Scientist: What surface does this nanobody cover on its target, the DUF4422 domain-containing protein from Acetobacter?

Colleague: A patch of helices and neighboring loops, with both oily and charged side chains.

Scientist: The target sequence is: MSLKIYVAGHKKFSPPFDATYVPIIGGMSGYEEKGEVTDFIGDDTGDNISHLNNIFCELTVQYWIWKNDHTSDYVGLNHYRRFFQKKENGTNLFYKYIEGVKVVCEGNEIAAGDDFDFSNVDMIVPVKHHAEPVLQQYARFHVLEDMFLISEQIKKIQPDYVSACDFYFNHCNYFHHTNMIVAKKELFDEYSSWLFSLLMPLAEDKFFVNYDKLQMRVMGFLSERLLSVWILKNRKNLAIEERSYVQIKEL

The starting nanobody is: QVQLQESGGGLVQAGGSLRLSCATSTHLSSNYSVAWFRQAPGKEREFVAVLYLQVDITDYANSVKNRFTISRDNAKNTVYLQMNSLKPEDTAVYYCAAVSIRKRATDVESYDNWGQGTQVTVSS

The predicted pose of the binder on its target:
């Protein structure tokens, strides 16, 4: 069965030597001269939101996959420096922090295409990143109102998720970092449809117009918490695997 | 912008305690955060503690964690900063301020108006 893992970047990089990994430039429509971003495909074709990359970040690639990949049985979204690890026996891997990112031991391999076995798995997501309670952690690094805005969107547009959202906000101390996912195409599309049903109307509200450059990435920050909400609601009906990932040094 | 009045500063020996008060003339809605900042002579104003009124959550600068506690008394429209185990490096003018939850409460740039503050001096 066909699997494509799109590797979202914003500049030239060296993707893994495995045909499963497809490099793609997020925000390609904002480039006046494409020579800086090489021969990689962009998220600026077909039905796309490439022009919103400054607030959606890698989610513009997620949108592109949802709307434009009609041939893959399985799809994934990775960051150009973060890749799921080859699955090994058990959970006895050691972790290091590099530049504030939790990274598995030196020497562990990036998963090859055939290391993704979906015979008993519907979706692969990163292991939980444990931190402070959800609202406290968000408020420490971002603008707390963002979380109340998305909670109101869930009440209006996705009311079946209100209980999961309330539980997550009040009782959890983790999130699924990095917006990485590998899944059956149909499930990737269901999740993406759900996610963008919440985020697209919120983006049109323009509540972020006075945010600084970092906080303008608000849709990416919210997506990392919304994935956790979605998993909480759906995991009884789905086989969801949490997998370790590695960060590649950029040299 | 909501006006806040700081009080409770003074001179205290190292290892001592003080409680600062931050009073409003009107009830603050839950859409505000209340934060304490401090400024030592010749230094930039820095974040100390925050209370997020809507969710009753607190957070602190690393330099004051486990020594300072922010709290509120809704009946008196007052937010407090309890400062324990004080050190000479805590000597500063302390400011309280409120800002909409639409802004990041821990950033000094989120605040347009500052009061006169209250002086805390910690002697060895």
């Amino acid at each position: 069965m066909s699997l494509k893992i799109y590797v979202a970047g914003h500049k030239k990089f060296s993707p893994p030597f495995d045909a499963t990994y497809v490099p793609i430039i997020g925000g390609m429509s904002g480039y006046e001269e494409k020579g800086e971003v090489t021969d990689f495909i962009g998220d600026d074709t077909g039905d796309n939101i490439s022009h919103l990359n400054n607030i959606f970040c890698e989610l513009t690639v997620q949108y592109w996959i949802w709307k434009n990949d009609h041939t893959s049985d399985y799809v994934g979204l990775n960051h150009y420096r973060r890749f799921f690890q080859k699955k090994e026996n058990g959970t006895n891997l050691f972790y290091k922090y590099i530049e504030g990112v939790k990274v598995v031991c030196e020497g562990n391999e990036i998963a090859a295409g055939d290391d993704f076995d979906f015979s008993n798995v519907d979706m692969i997501v990163p292991v939980k990143h444990h931190a402070e309670p959800v609202l406290q952690q968000y408020a420490r690094f971002h603008v707390l109102e963002d979380m109340f805005l998305i909670s109101e969107q869930i009440k209006k547009i996705q009311p079946d998720y209100v209980s999961a959202c309330d539980f997550y906000f009040n009782h959890c101390n983790y999130f699924h970092h990095t917006n990485m996912i590998v899944a059956k195409k149909e499930l990737f599309d269901e999740y993406s449809s759900w996610l963008f049903s919440l985020l697209m109307p919120l983006a049109e509200d323009k509540f972020f117009v006075n945010y600084d450059k970092l906080q303008m990435r608000v849709m990416g920050f919210l997506s990392e918490r919304l994935l956790s909400v979605w998993i909480l609601k759906n995991r009884k009906n789905l086989a969801i695997e949490e997998r370790s990932y590695v960060q590649i040094k950029e040299l | 912008q909501v006006q806040l009045q700081e009080s409770g500063g003074g001179l205290v020996q190292a290892g001592g305690s003080l409680r600062l008060s931050c009073a409003t003339s009107t009830h603050l809605s839950s859409n505000y955060s209340v934060a304490w900042f401090r400024q030592a002579p010749g230094k930039e104003r820095e974040f100390v503690a925050v209370l997020y009124l809507q969710v009753d959550i607190t957070d602190y600068a690393n330099s004051v964690k486990n020594r300072f506690t922010i709290s509120r008394d809704n009946a008196k429209n007052t937010v407090y900063l309890q400062m324990n185990s004080l050190k000479p490096e805590d000597t500063a003018v302390y400011y309280c301020a409120a800002v909409s939850i639409r802004k990041r409460a821990t950033d000094v740039e989120s605040y347009d108006n500052w009061g006169q503050g209250t002086q805390v001096t910690v002697s060895s």

Colleague: Numbering runs sequentially along each chain, without an antibody scheme, and any residue above 124 is the target's. All structures and binding effects here are computed, not measured, and may be mistaken. The starting design has no reliable pose.

Scientist: What do Y52H and Q54R do in the binder's CDR2 loop?

Colleague: The mutant is far more likely to bind, by the model. A pose emerges, with H52 against the target's A139 and L144, and R54 against F148. A compact ring and arginine's long stem plausibly suit these hydrophobic helix residues, though neither change can be credited alone. This becomes the running best.

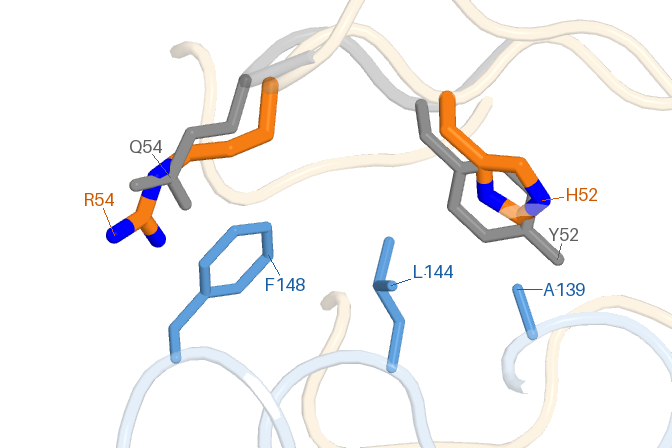
Y52H and Q54R near A139, L144 and F148, with old side chains gray, new ones orange and target residues blue. In every panel, a dashed line is a polar contact in that particular model; the discussion ignores those that don't recur across predictions.

Scientist: How about V55F in CDR2, with I101V and R104M in CDR3?

Colleague: The predicted effect is strongly negative. F55 still meets F148, but the shorter V101 loses isoleucine's contacts with L144 and F148. M104 touches F141 and H142 without arginine's hydrogen bond to the F141 backbone. Either loss could matter.

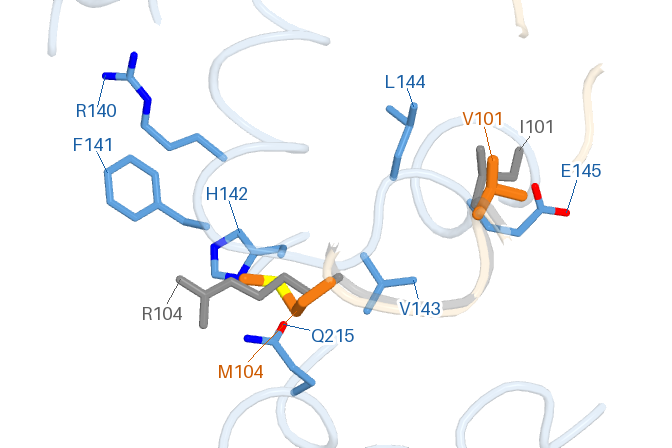
R104M and I101V with target residues R140 through E145 and Q215.

Scientist: And R54Q with I101V?

Colleague: That pair is predicted to be very damaging. No dependable pose remains. Both original side chains lean on F148, so shortening them together may undermine that edge of the interface.

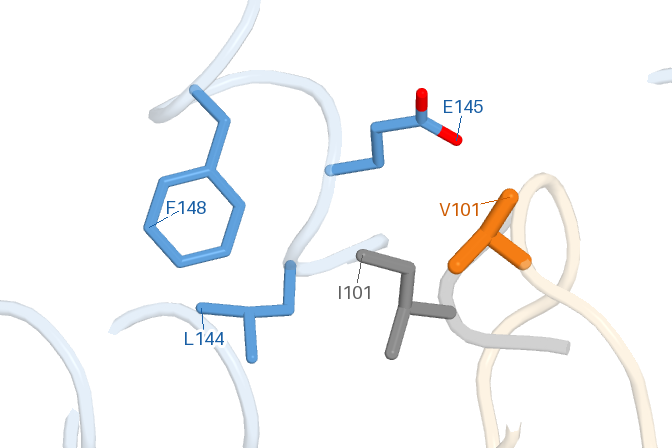
I101V beside the target's L144, E145 and F148.

Scientist: What happens with S33N in CDR1 and R104Y?

Colleague: This mutant is much less likely to bind, by the model. Position 33 has no stable target contact either way. Y104 lies against F141 and H142, hydrogen bonding to the backbone of R140 instead of F141. R54 gains a salt bridge to E145, but I101 loses its backbone hydrogen bond to E145 and its packing on L144 and F148. Which change is responsible is unclear.

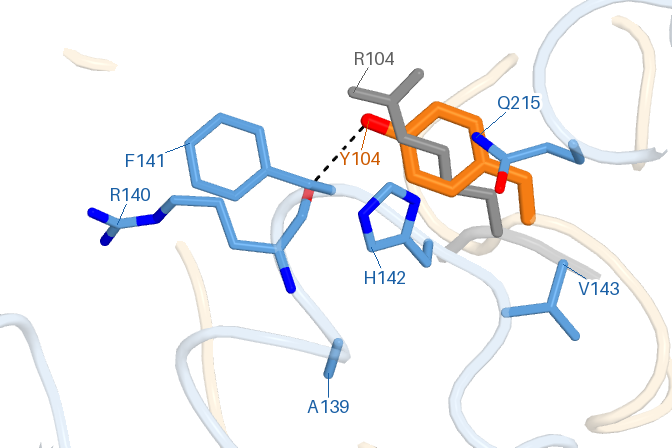
R104Y with the target's A139 through V143 and Q215.

Scientist: Suppose we combine R54K, R102G and R104P?

Colleague: The predicted effect is heavily negative, with no trustworthy pose. In the running best, R54 touches F148, R102 forms a salt bridge with E145 and a hydrogen bond to the F207 backbone, and R104 bonds to F141. Glycine and proline cannot make those side-chain bonds and may reshape CDR3.

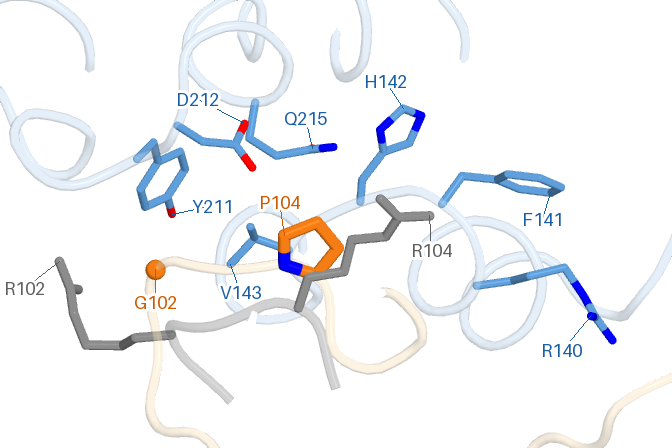
R104P and R102G near target residues including F141, H142 and Y211.

Scientist: What about R54S with I101V?

Colleague: It is predicted to be damaging. S54 still touches F148, and V101 keeps the backbone bond to E145 but gives up isoleucine's packing. Since the pose survives, serine seems easier to accommodate than glutamine at 54 alongside this valine.

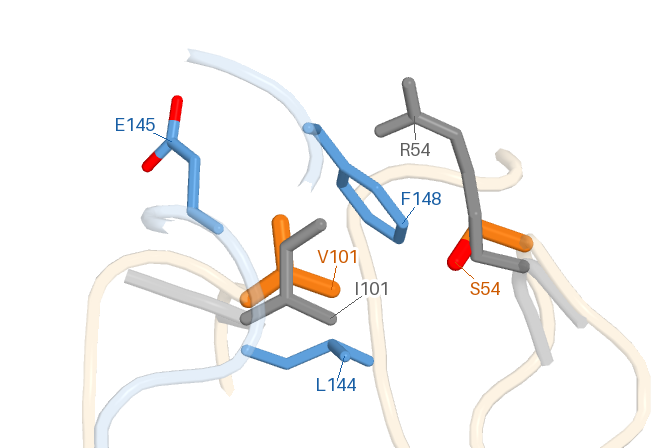
I101V and R54S beside the target's L144, E145 and F148.

Scientist: How do H52M and I101W fare?

Colleague: By the model, they leave the nanobody far less likely to bind. Its placement becomes uncertain. H52 and I101 both rest on L144, where a flexible methionine and a bulky tryptophan may fit poorly.

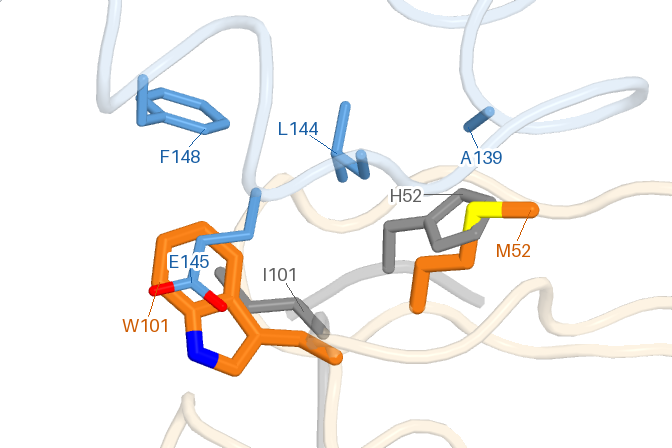
I101W and H52M with the target's A139, L144, E145 and F148.

Scientist: And H52R with T58L, both in CDR2?

Colleague: They are predicted to be severely damaging. The model cannot settle on a pose. T58 only grazes Q136, so I suspect the long, charged arginine replacing histidine against hydrophobic A139 and L144, though leucine may contribute.

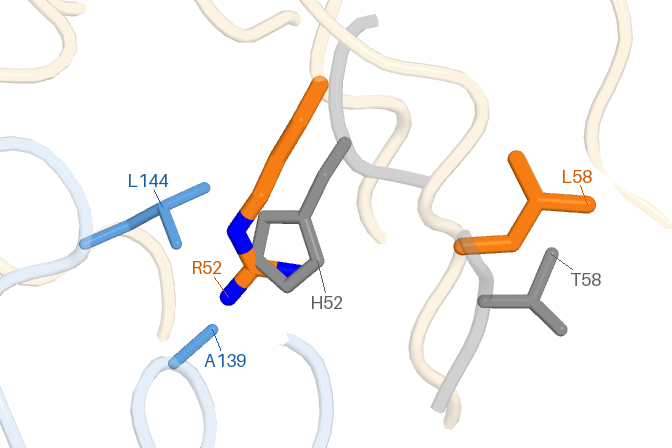
H52R and T58L with the target's A139 and L144.

Scientist: What comes of R104Y with T106R in CDR3?

Colleague: The predicted effect is strongly positive. Y104 spreads its ring over R140, F141 and H142 and hydrogen bonds to the R140 backbone. R106 trades threonine's bond to that backbone for packing on R140, despite their like charges. T58 gains a backbone hydrogen bond to Q136, and D59 now presses on R140. These gains seem to outweigh losing R102's salt bridge and I101's contacts with L144 and F148. Tyrosine also appears in the S33N mutant, so its value apparently depends on its partners. This is now the running best.

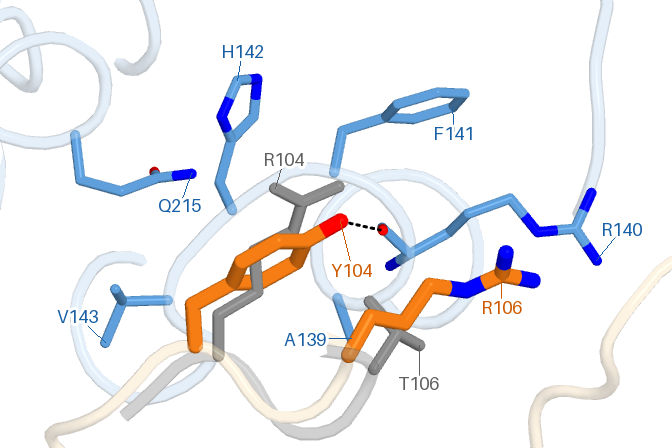
R104Y and T106R with the target's A139 through V143 and Q215.

Scientist: From there, what do D59W and I101Y do?

Colleague: The mutant is much less likely to bind, by the model, and lacks a credible pose. Tryptophan cannot replace the salt bridge from D59 in CDR2 to R140, and tyrosine may crowd the backbone pairing between position 101 and E145.

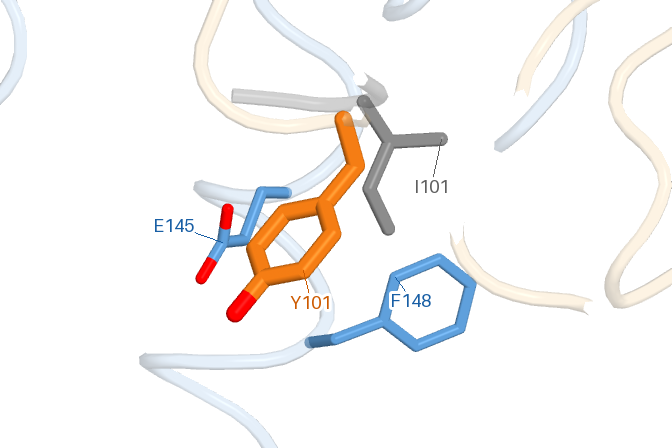
I101Y near the target's E145 and F148, with the mutant laid onto the earlier design's pose.

Scientist: How about R54Y with D59S?

Colleague: That combination is predicted to be highly damaging. Again, no reliable pose forms. Tyrosine could in principle pack on F148 as R54 does, but serine has no charge to pair with R140, which may be the greater cost.

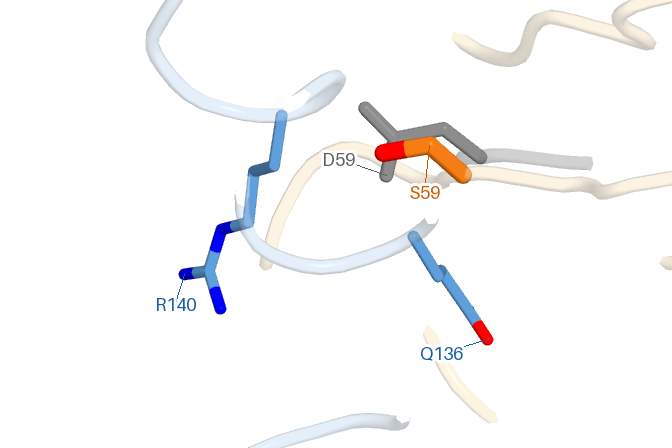
D59S beside the target's Q136 and R140.

Scientist: What about R102S, D107A and S110N, all in CDR3?

Colleague: Together they are predicted to be advantageous. R102's packing on E145 gives way to light serine contacts with V143, E145 and Y211. Alanine removes a negative charge near the target's D212, plausibly easing repulsion. Position 110 stays free of lasting contacts, and R106 stops packing on R140. No single change is isolated, and all three carry into the running best.

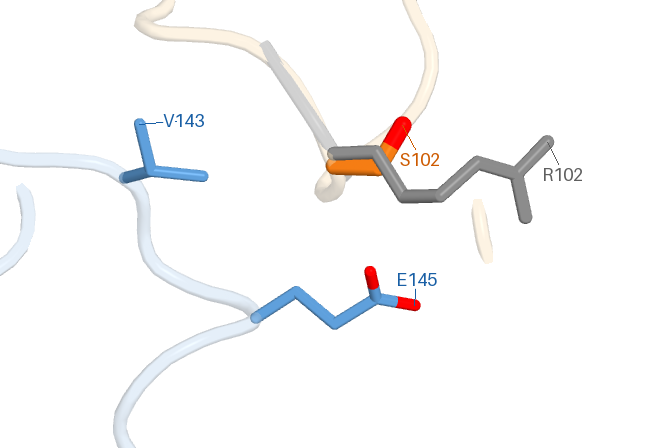
R102S beside the target's V143 and E145.

Scientist: And R54Y, D59I and S102R?

Colleague: The predicted effect is sharply negative. No pose holds up. Isoleucine removes the acid facing R140, while the other changes alter the F148 contact and restore bulk near E145, so the blame may be shared.

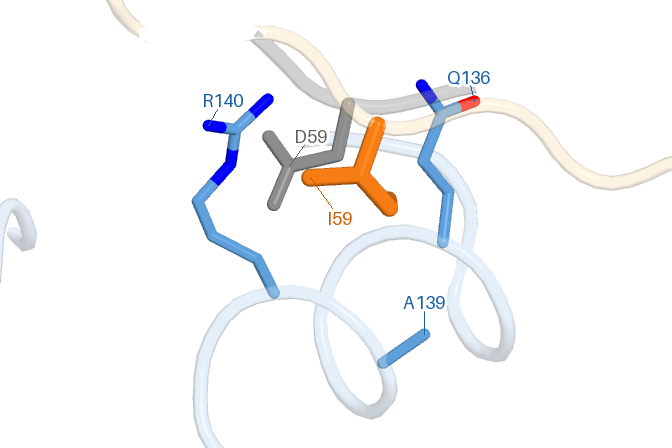
D59I with the target's Q136, A139 and R140.

Scientist: What do R54N, D59E and S102D give?

Colleague: A mutant far less likely to bind, by the model, with no clear placement. Glutamate keeps the charge at 59 but lengthens its reach toward R140. Asparagine offers F148 less surface, and D102 could repel E145.

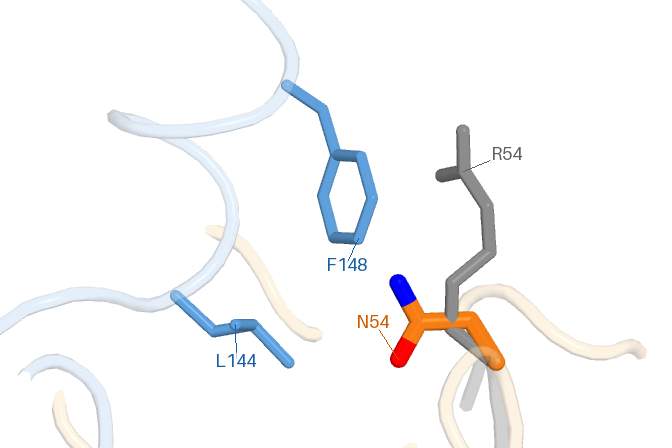
R54N near the target's L144 and F148, with the mutant laid onto the earlier design's pose.

Scientist: Suppose we make R54F, Y104P and R106S?

Colleague: These are predicted to be very damaging. The nanobody adopts a different pose: F54 leaves F148 for S163, A164 and F167, P104 just brushes N170, and S106 skims P133 and Q136. Losing tyrosine's hydrogen bond and its broad contact with R140, F141, H142 and Q215 may release the original site.

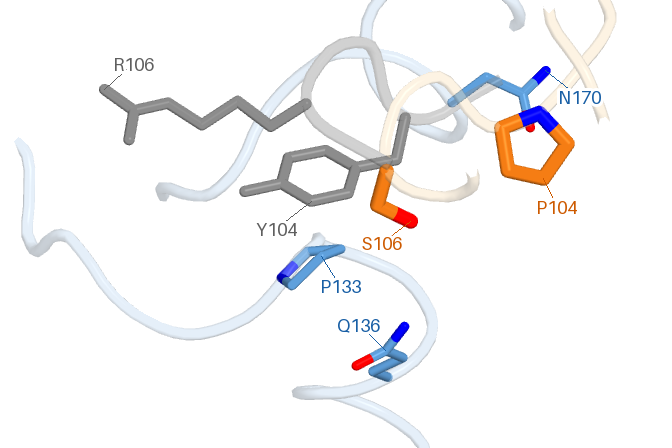
Y104P and R106S near the target's P133, Q136 and N170, with the old binder laid onto the new pose.

Scientist: How does I101S with S102R turn out?

Colleague: The predicted effect is negative. S101 only grazes V143 and E145, without isoleucine's backbone bond. R102 packs on E145 and R54 gains a salt bridge to it, apparently without making up the loss. Serine has the same backbone groups, so isoleucine probably helps position them.

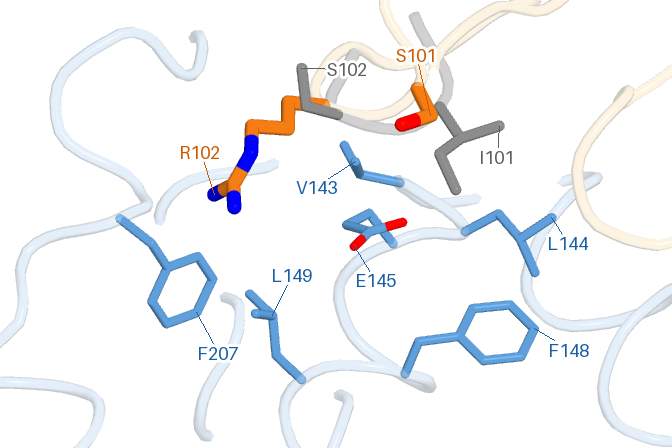
S102R and I101S with target residues including V143, L144, E145 and F148.

Scientist: And D59E, Y104E and R106K?

Colleague: By the model, this mutant is much less likely to bind. It has no convincing pose. All three positions adjoin R140. The changes at 59 and 106 conserve charge, so losing the tyrosine ring is a natural suspect, although D59E also appears in another mutant that loses its pose.

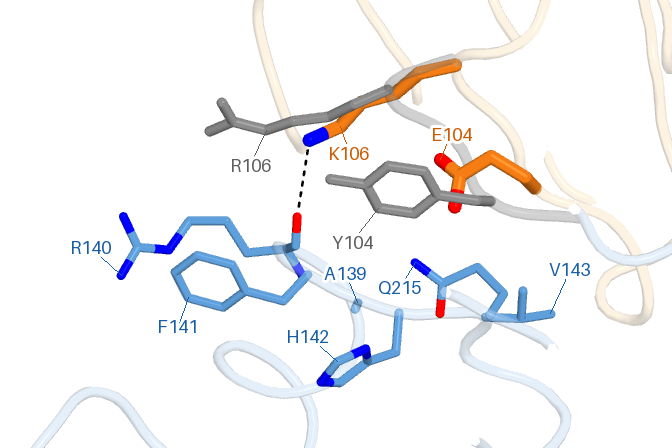
Y104E and R106K with the target's A139 through V143 and Q215.

Scientist: Which design is best overall?

Colleague: The one carrying Y52H, Q54R, R102S, R104Y, T106R, D107A and S110N. It is far more likely to bind than the start, by the model, and its predicted interface is confident.

Its sequence is: QVQLQESGGGLVQAGGSLRLSCATSTHLSSNYSVAWFRQAPGKEREFVAVLHLRVDITDYANSVKNRFTISRDNAKNTVYLQMNSLKPEDTAVYYCAAVSISKYARAVENYDNWGQGTQVTVSS

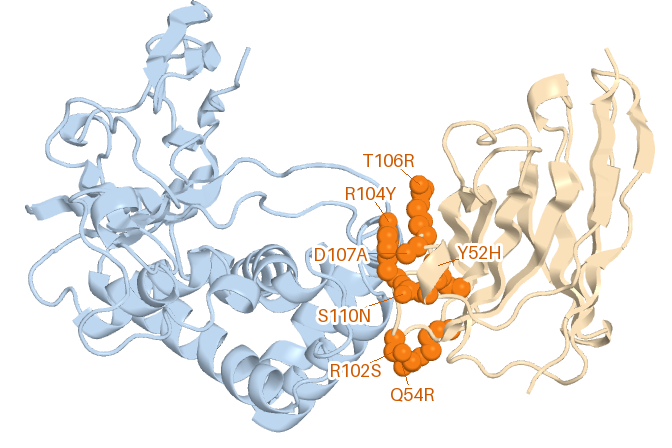
The whole final complex, with the target pale blue, the binder pale orange and side chains that differ from the start as orange spheres.

Scientist: So what does this target want from a binder?

Colleague: The predictions favor covering its hydrophobic helix residues with CDR2: a compact histidine at 52 on A139 and L144, arginine at 54 and valine at 55 on F148, and isoleucine at 57 on L135 and Q136. T58 adds a backbone hydrogen bond to Q136. Around the target's R140, they favor a short acid at 59 for the salt bridge and, alongside R106, a tyrosine at 104 that also reaches F141, H142 and Q215. Position 101 suits a medium, branched hydrophobic side chain, isoleucine, with its backbone bonded to E145. Small, neutral residues are favored at 102 and 107.

They disfavor shrinking or enlarging 101, replacing H52, R54 or D59, and putting proline or glutamate at 104, though every such change comes with others. Charge matching alone is a poor guide: extra salt bridges to E145 do not rescue mutants, and the best design still has K65 and R106 near R140, and E109 near D212.